# Reading a minibinder interface on a DUF6671 protein

A phenylalanine sits on a loop of the target, a bacterial DUF6671 domain-containing protein, with side chains from different helices of a minibinder gathered around its ring. It belongs to a broad site of loops and short strands that mixes greasy surfaces, exposed backbone and charged groups. All structures and binding outcomes described here come from computation and have not been measured at the bench.

Target sequence: MLCHVGHSFMASHLWAKAGDSTTMSQAKHVTPIEAPYQGRTAVLATKHQKEAVLGPLFHEELGLRLIVPADLNTDLLGTFSGEIPRPGPPREVLLKKVRWGMKVTGLSLGIASEGSFGPAPDLPFMSVDHEMLAFIDDDLGIQIVEQIVSPDTNFASIAVRSVDDLTEFLPRCGFPDHGLIVRPNVRQEPDMLFKVFKGITTPAALQEAVAFSAGVSADGLARVETDMRAHMNPTRQRVLRQLGTQLVRRLASRCPACGVPGWGLVDVVRGLPCQACGEDTDWVKQEIWGCARCEHQEARDRSDGLTAVGPEHCRWCNP

Starting binder sequence: MDEEEILKRFRRFYRLIQNNHSGVDDETFLEDMLRQIRASFKDDPEEYELFLRAFKRFAEEVLKR

The two are predicted to dock like this:
């Protein structure tokens, strides 16, 4: 199961008056009324330089500085990068990562992200990027998980004998602007000759890595993969930026009942009707907006104004 | 797989994206799908034409709503 909890809309619209000039819109969307995080510091429990993407967003929109634990390369990988043996939801794993970062730093504010990449259901040639971003504030007693499921990804792999077999793969992946990973194609015993070449961005490095990896692989093939680490992948950075913007907007929004940050979409009600037969579809009918702490919630119509869907989306009219 | 089945699969994928709060607007979603279709089938003209026919119908549905 790829993702179950969704949030597809911004928590609020900020309307800036256009001036008389042809100046395009400003990137700044934070209201100045209250700034609960201004001048404060949160831990970002991350690897692969995600603070380069997320740090500016949190600082510019909330005044919140992000720090990354100094020993990231050793303890974060050992604690949260391993497989979870039980079928626990990804949300709980992510929240444990946030808690770990807060414990290591002693900070009461924490953030972590996780990404996963794989084929879309029913369309194995389509790849999706599922990104999750969590925020915890122990002073106010809130926690928020935001996510995005996006087809905007270059996630791909191929097995090849030589670089000549990569003529079509390289443009598809956005090489060299996007990095590549190369390794022997066949799973092998641990071996001092086994090497994974990461962050490849030049044709010369690619040729060396492919020749070496194919040469040591039992099947004569090198596995060439897109490098999905954020610092090697501008496309993934775009998706992470979208998700970060979504979270900062929600944090800037306050509950109308209790005033704490984090007012936004918490659930949906499905059942948007078929315009032909009137039966419920699996499409979202209403948004449920809720507080990050108290029980206040409000049902809202879809923000796009859609009140029905065509019969092509109805299981009764188009089984 | 025929054109109608492909179209149904595109609709299911779109519903998945819509129901999981993707944040991706419809035009960007369609552009990304087309890019992946081209990358996957460019050396298979019959499959490519089949997927393009289904995609054109799907895109019209998405952009009309």
């Amino acid at each position: 199961m790829l993702c179950h909890v969704g949030h597809s809309f911004m928590a609020s619209h900020l309307w800036a008056k256009a001036g008389d000039s042809t100046t395009m819109s400003q990137a700044k969307h934070v209201t100045p009324i209250e700034a609960p995080y201004q001048g404060r510091t949160a831990v970002l429990a991350t690897k692969h330089q995600k603070e380069a993407v997320l740090g500016p967003l949190f600082h510019e929109e909330l005044g919140l500085r992000l720090i990354v634990p100094a020993d990231l390369n050793t303890d974060l990988l050992g604690t949260f990068s391993g497989e979870i043996p039980r079928p626990g939801p990804p949300r709980e794993v992510l929240l444990k990562k946030v808690r770990w970062g807060m414990k290591v730093t002693g900070l009461s504010l924490g953030i972590a992200s996780e990404g996963s990449f794989g084929p879309a259901p029913d369309l194995p040639f389509m790849s999706v990027d599922h990104e999750m971003l969590a925020f915890i504030d122990d002073d106010l007693g809130i926690q928020i998980v935001e996510q995005i499921v996006s087809p905007d990804t270059n996630f791909a792999s191929i097995a090849v004998r030589s670089v000549d077999d990569l003529t079509e793969f390289l443009p598809r992946c956005g090489f060299p602007d996007h990095g590549l990973i190369v390794r022997p194609n066949v799973r092998q015993e641990p071996d001092m000759l086994f090497k994974v070449f990461k962050g490849i961005t030049t044709p010369a490095a690619l040729q060396e890595a492919v020749a070496f990896s194919a040469g040591v692989s039992a099947d004569g093939l090198a596995r060439v993969e897109t490098d999905m680490r954020a610092h090697m992948n501008p496309t993934r950075q775009r998706v992470l930026r979208q998700l970060g913007t979504q979270l900062v907007r929600r944090l800037a929004s306050r509950c109308p009942a209790c005033g704490v940050p984090g007012w936004g979409l918490v659930d949906v009600v499905r059942g948007l009707p078929c315009q032909a037969c009137g039966e419920d579809t699996d499409w979202v009918k209403q948004e449920i907006w809720g507080c990050a702490r108290c029980e206040h919630q409000e049902a809202r119509d879809r923000s796009d104004g859609l009140t029905a869907v065509g019969p092509e989306h109805c299981r009764w009219c188009n089984p | 797989m025929d054109e109608e089945e492909i179209l149904k699969r595109f609709r299911r994928f779109y519903r998945l994206i819509q129901n999981n709060h993707s944040g991706v607007d419809d035009e960007t979603f369609l552009e990304d799908m087309l890019r992946q279709i081209r990358a996957s089938f460019k050396d298979d003209p019959e499959e490519y034409e089949l997927f393009l026919r289904a995609f054109k119908r799907f895109a019209e549905e998405v952009l009309k709503r």

The binder has 65 residues folded into three helices. Helix 1 reaches the target's P121, L123 and W283, helix 2 runs past the target's P151, M126 and that phenylalanine, F125, and helix 3 also touches F125. Each trial makes one mutation in the template, meaning the best design so far, and is compared with it.

## 1. A39E

The binder's A39, in helix 2, rests against the target's R172. With glutamate in its place, predicted affinity is about the same, and the starting design remains the template.

E39 still touches R172 but forms no salt bridge. Placing opposite charges side by side does not guarantee that they pair, since both can be well satisfied by water.

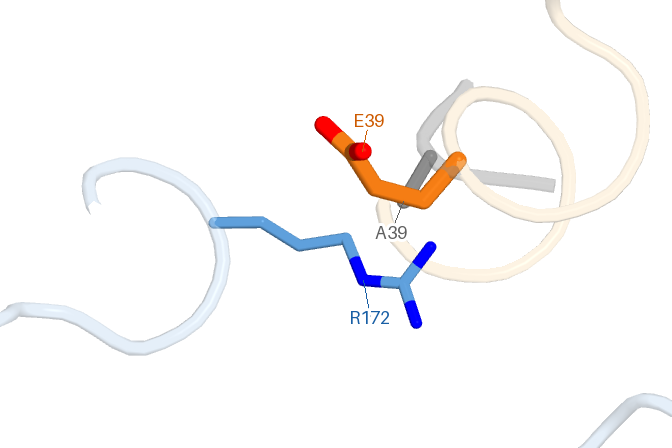
A39E beside the target's R172, with the old side chain in gray, the new one in orange and target residues in blue. In every panel, a dashed line is a polar contact in that particular model; a bond that most other predictions lack is treated as absent in the text.

## 2. H21N

H21 lies in the binder loop after helix 1 and only grazes the target's I148. Changing it to asparagine is expected to enhance affinity greatly, and H21N enters the template.

N21 settles against I148 and hydrogen bonds to the backbone of the target's V149. The binder also shifts, so that its N19 hydrogen bonds to the target's R270 and its R35 forms a salt bridge with the target's D152. A compact amide probably suits this strand because it can reach a backbone group at close range, though the repositioning may contribute too.

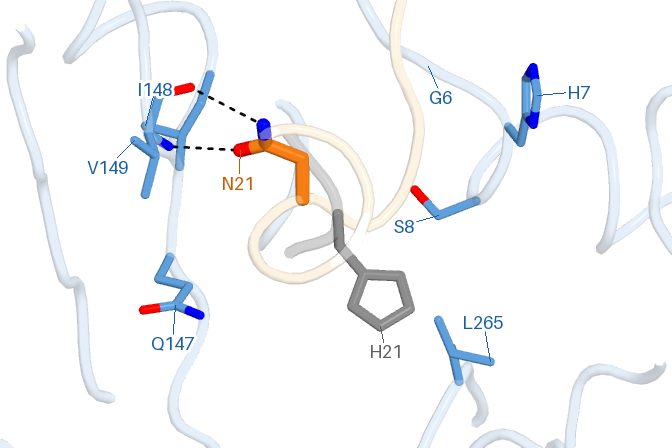
H21N, shown with target residues including Q147, I148 and V149.

## 3. D32S

In helix 2, the binder's D32 touches the target's P151 and D152, which puts two negative charges close together. The serine variant ranks about level with the template and is not kept.

S32 retains both contacts, and a shift of the binder brings its V24 against the target's I148 and S150. Removing the like-charge pairing is apparently not enough to matter.

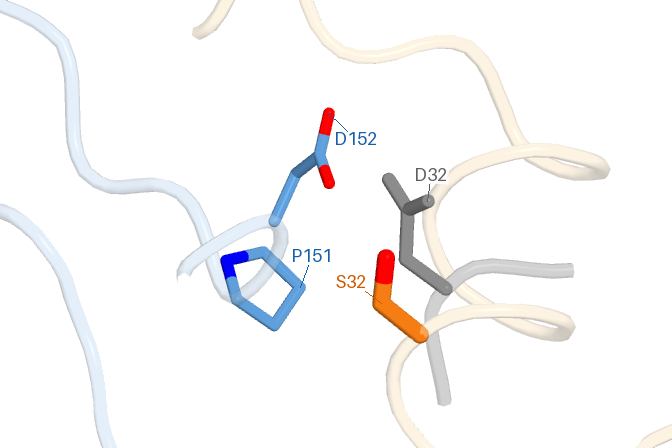
D32S next to the target's P151 and D152.

## 4. N21V

Valine replaces the binder's N21, which lies against the target's I148 and bonds to the V149 backbone. Predicted affinity decreases sharply, so asparagine stays.

V21 hardly reaches either residue, and the binder moves. Valine is close to asparagine in size, but its side chain cannot hydrogen bond. Together with the histidine result, this suggests that the position needs a polar group of the right length and geometry.

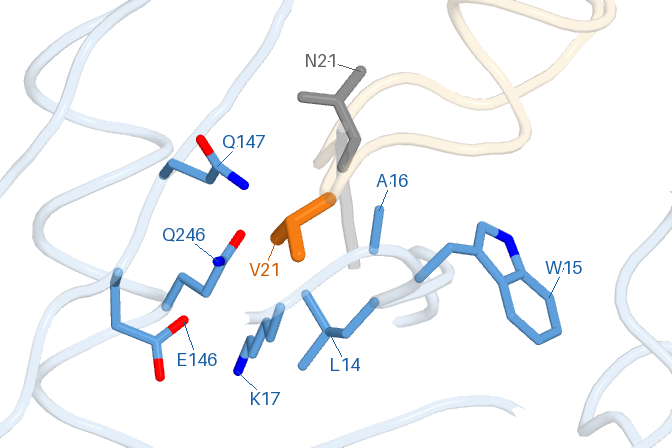
N21V, shown with target residues including W15, E146 and Q147.

## 5. A39D

The binder's A39, still against the target's R172, now becomes aspartate. Predicted affinity is essentially unchanged, and the template keeps alanine.

D39 touches R172 without a salt bridge, while the binder's R35 gains a hydrogen bond to the backbone of the target's T153. Neither length of acidic side chain seems able to exploit this arginine.

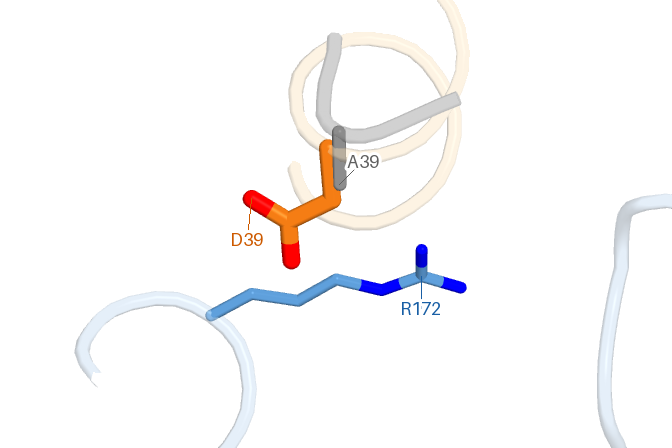
A39D beside the target's R172.

## 6. E61F

The binder's E61, in helix 3, lies against the target's E312, another pairing of like charges. Phenylalanine here is expected to reduce affinity, and the mutation is dropped.

F61 touches the target's E312 and H313, but the binder shifts. Its R11 loses H313, and its F13 and D32 lose the target's P151, although its I17 gains P151 and its N20 gains a backbone hydrogen bond with the target's V149. Fitting a bulky ring at this polar spot may disturb more than it repairs.

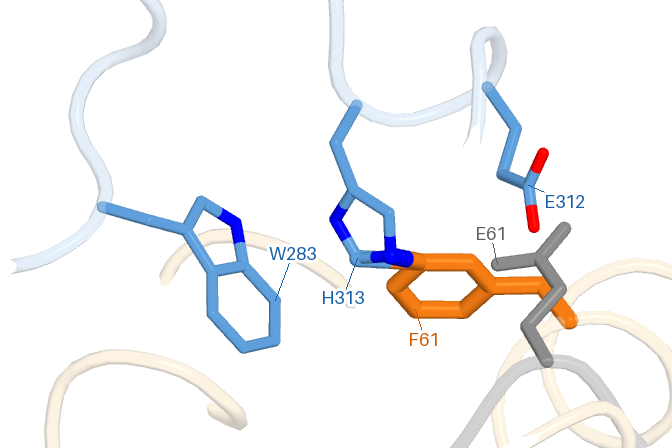
E61F with the target's W283, E312 and H313.

## 7. F29Q

F29, in the binder's helix 2, leans on the target's P151. With glutamine substituted, the design ranks worse, so F29 is retained.

Q29 makes only glancing contact with the proline, and the binder's Y14 loses the target's W283. Gains by the binder's R11, I17 and N20 do not compensate. Aromatic faces stack well on proline rings, and a flexible polar side chain is probably a poor stand-in.

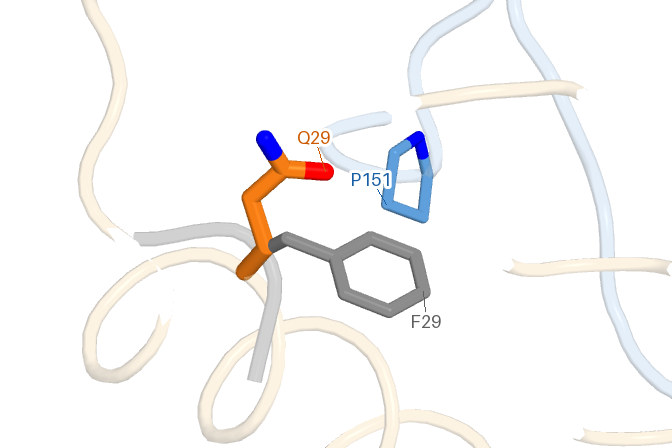
F29Q beside the target's P151.

## 8. L16V

The binder's L16 reaches from helix 1 to the target's P121. Shortening it to valine leaves predicted affinity much as it was, and the template is unchanged.

V16 has no consistent contact with the target. The leucine's contact with P121 therefore seems to contribute little, even though it looks like a sensible hydrophobic pairing.

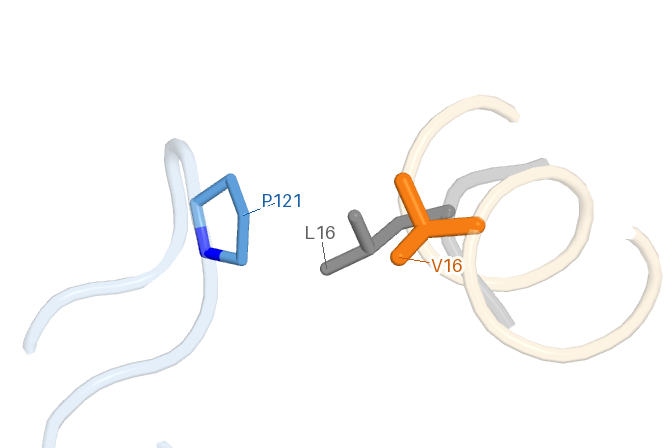
L16V near the target's P121.

## 9. V24L

V24, in the binder loop between helices 1 and 2, has no lasting contact with the target. Predicted affinity is higher with leucine, and V24L joins H21N in the template.

L24 reaches the target's P151, and its added nonpolar cover is the likely benefit. The binder's I17 also gains P151 and its N20 bonds backbone to backbone with the target's V149, while its N19 lets go of the target's R270. Those same two gains accompanied E61F and F29Q, so they do not ensure a better design on their own.

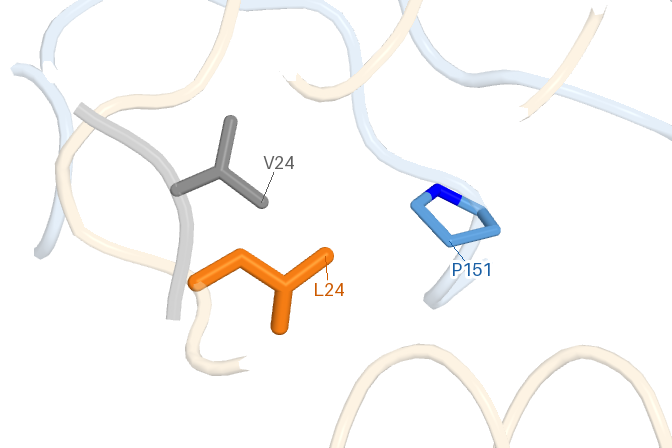
V24L beside the target's P151.

## 10. Y14M

The binder's Y14, in helix 1, rests on the target's W283. Exchanging it for methionine lowers predicted affinity, and tyrosine is kept.

M14 fails to hold any steady contact with the target. Methionine is hydrophobic, but it lacks the broad, rigid face that probably lets tyrosine sit well against a tryptophan.

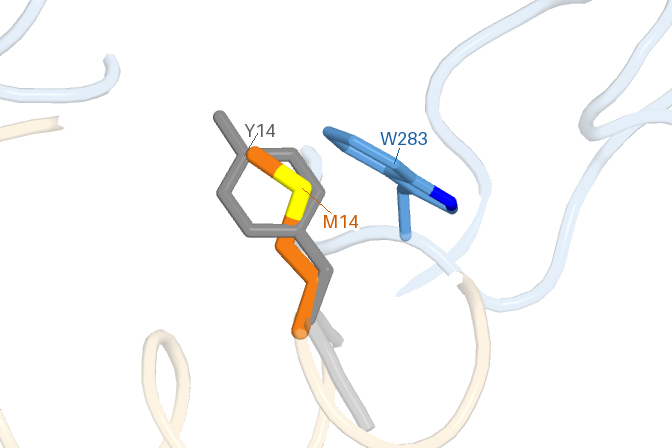
Y14M near the target's W283.

## 11. D32H

Histidine replaces the binder's D32, which still touches the target's P151 and the like-charged D152. Predicted affinity increases, and D32H is carried forward.

H32 contacts the same pair. The binder's R35 trades its salt bridge with D152 for hydrogen bonds to the target's backbone at P151 and T153, and the binder's R15 loses a contact with the target's D282. Serine also removed the charge, on an earlier template, without benefit. The gain thus more plausibly comes from the ring's fit against P151 and D152, or from the rearranged R35.

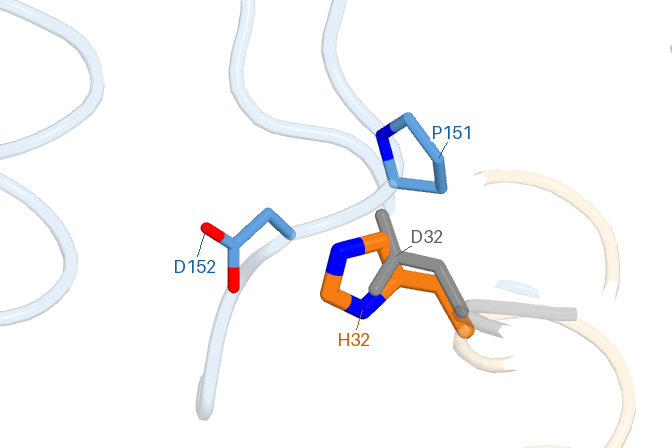
D32H next to the target's P151 and D152.

## 12. I17E

I17, in the binder's helix 1, is tucked against the target's V149 and P151. The glutamate variant ranks far worse and is discarded.

E17 makes no stable contact, and the binder shifts. Its N20 and N21 both lose their hydrogen bonds to V149, and N21 also leaves the target's I148. New contacts from the binder's R15 and Q18 to the target's D282 and W283 do not make up the loss. Burying a charge against nonpolar side chains is costly, which likely explains why this whole stretch comes loose.

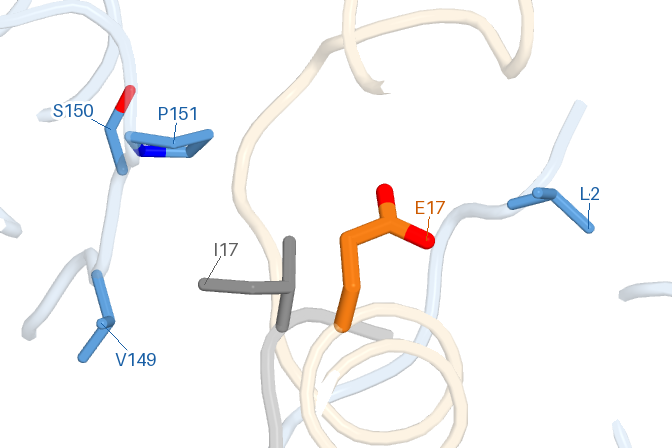
I17E with the target's V149, S150 and P151.

## 13. F51H

From helix 3, the binder's F51 meets the target's F125. Histidine makes no clear difference to predicted affinity, so the template keeps phenylalanine.

H51 holds the contact, and the binder's F10 now touches F125 as well. A smaller, more polar ring seems adequate here, perhaps because its neighbors share the job of covering F125.

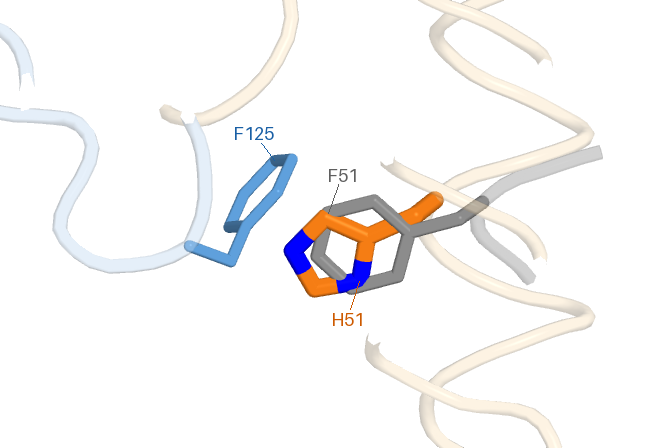
F51H beside the target's F125.

## 14. K64R

The binder's K64, near the end of helix 3, has no regular partner on the target. With arginine, the design ranks about the same, and the mutation is not adopted.

R64 finds no partner either. Swapping one positive side chain for another away from the interface gives the target little to respond to.

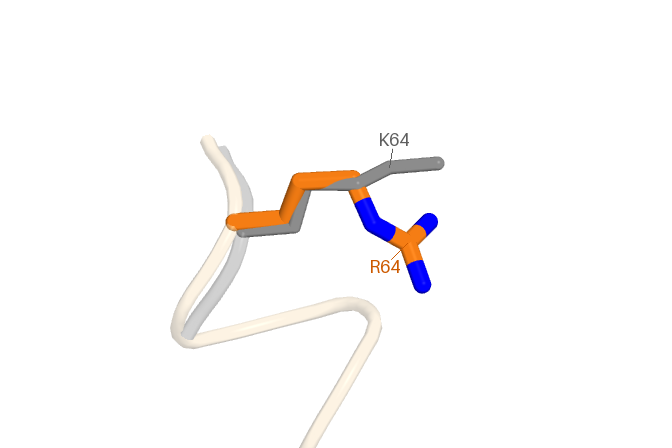
K64R, with no target residue close enough to be drawn.

## 15. R12G

R12, in the binder's helix 1, forms a salt bridge with the target's D122. Replacing it with glycine has no appreciable effect on predicted affinity, and R12 stays.

G12 is out of contact, and the binder's L16 loses the target's P121 while its R15 regains the target's D282. The salt bridge appears dispensable, possibly because its charges interact nearly as well with water as with each other.

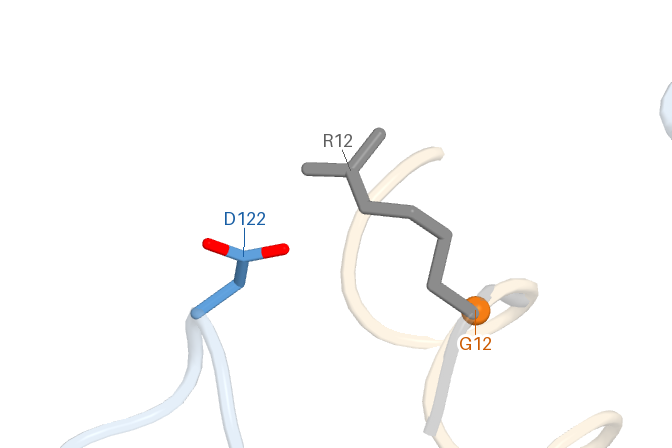
R12G near the target's D122.

## 16. Q36A

The binder's Q36, in helix 2, lies against the target's M126 and S127 and hydrogen bonds to the backbones of S127 and P151. Predicted affinity is lower with alanine, so glutamine remains.

A36 touches the target's F125 and M126 but can make neither side-chain bond. The binder's N21 also loses its bond to the target's V149, and its H32 and R35 lose their hold on P151. Glutamine's amide probably bridges two segments of target backbone and helps keep these other residues in position.

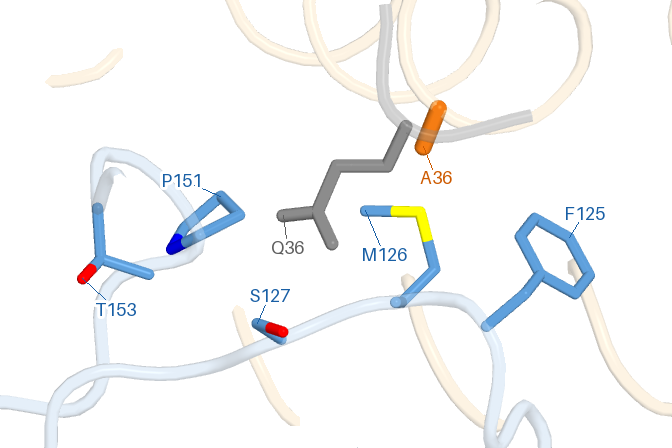
Q36A with the target's F125, M126, S127, P151 and T153.

## What this target wants from a binder

The best design is H21N/V24L/D32H. It ranks far better than the start, and its interface is predicted with confidence.

Final binder sequence: MDEEEILKRFRRFYRLIQNNNSGLDDETFLEHMLRQIRASFKDDPEEYELFLRAFKRFAEEVLKR

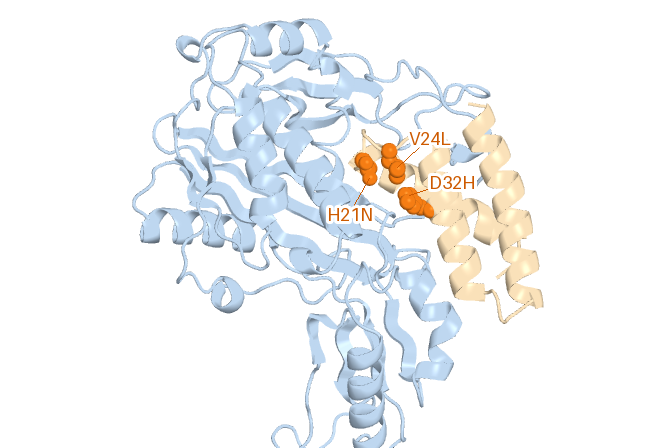
The whole final complex, with the target in pale blue, the binder in pale orange and the side chains that differ from the start as orange spheres.

The predictions favor close nonpolar cover around the target's V149 and P151. On the binder, that means isoleucine at 17, leucine at 24 and an aromatic ring at 29, with histidine at 32 alongside. They also favor amides that reach the target's backbone, namely the binder's N21 for V149 and its Q36 for S127 and P151. The target's W283 prefers tyrosine to methionine at binder position 14.

The binder's F13, M33, I37 and F41 cover the greasy stretch from the target's L123 to V128, though their individual importance is untested. Binder positions 12, 16, 39, 51 and 64 tolerate the substitutions tried without predicted gain.

The changes to avoid are a negative charge at binder position 17, loss of the amide at 21 or 36, loss of the ring at 14 or 29, and phenylalanine at 61. Overall, the predictions favor snug packing and hydrogen bonds to the target's backbone over simply matching charges.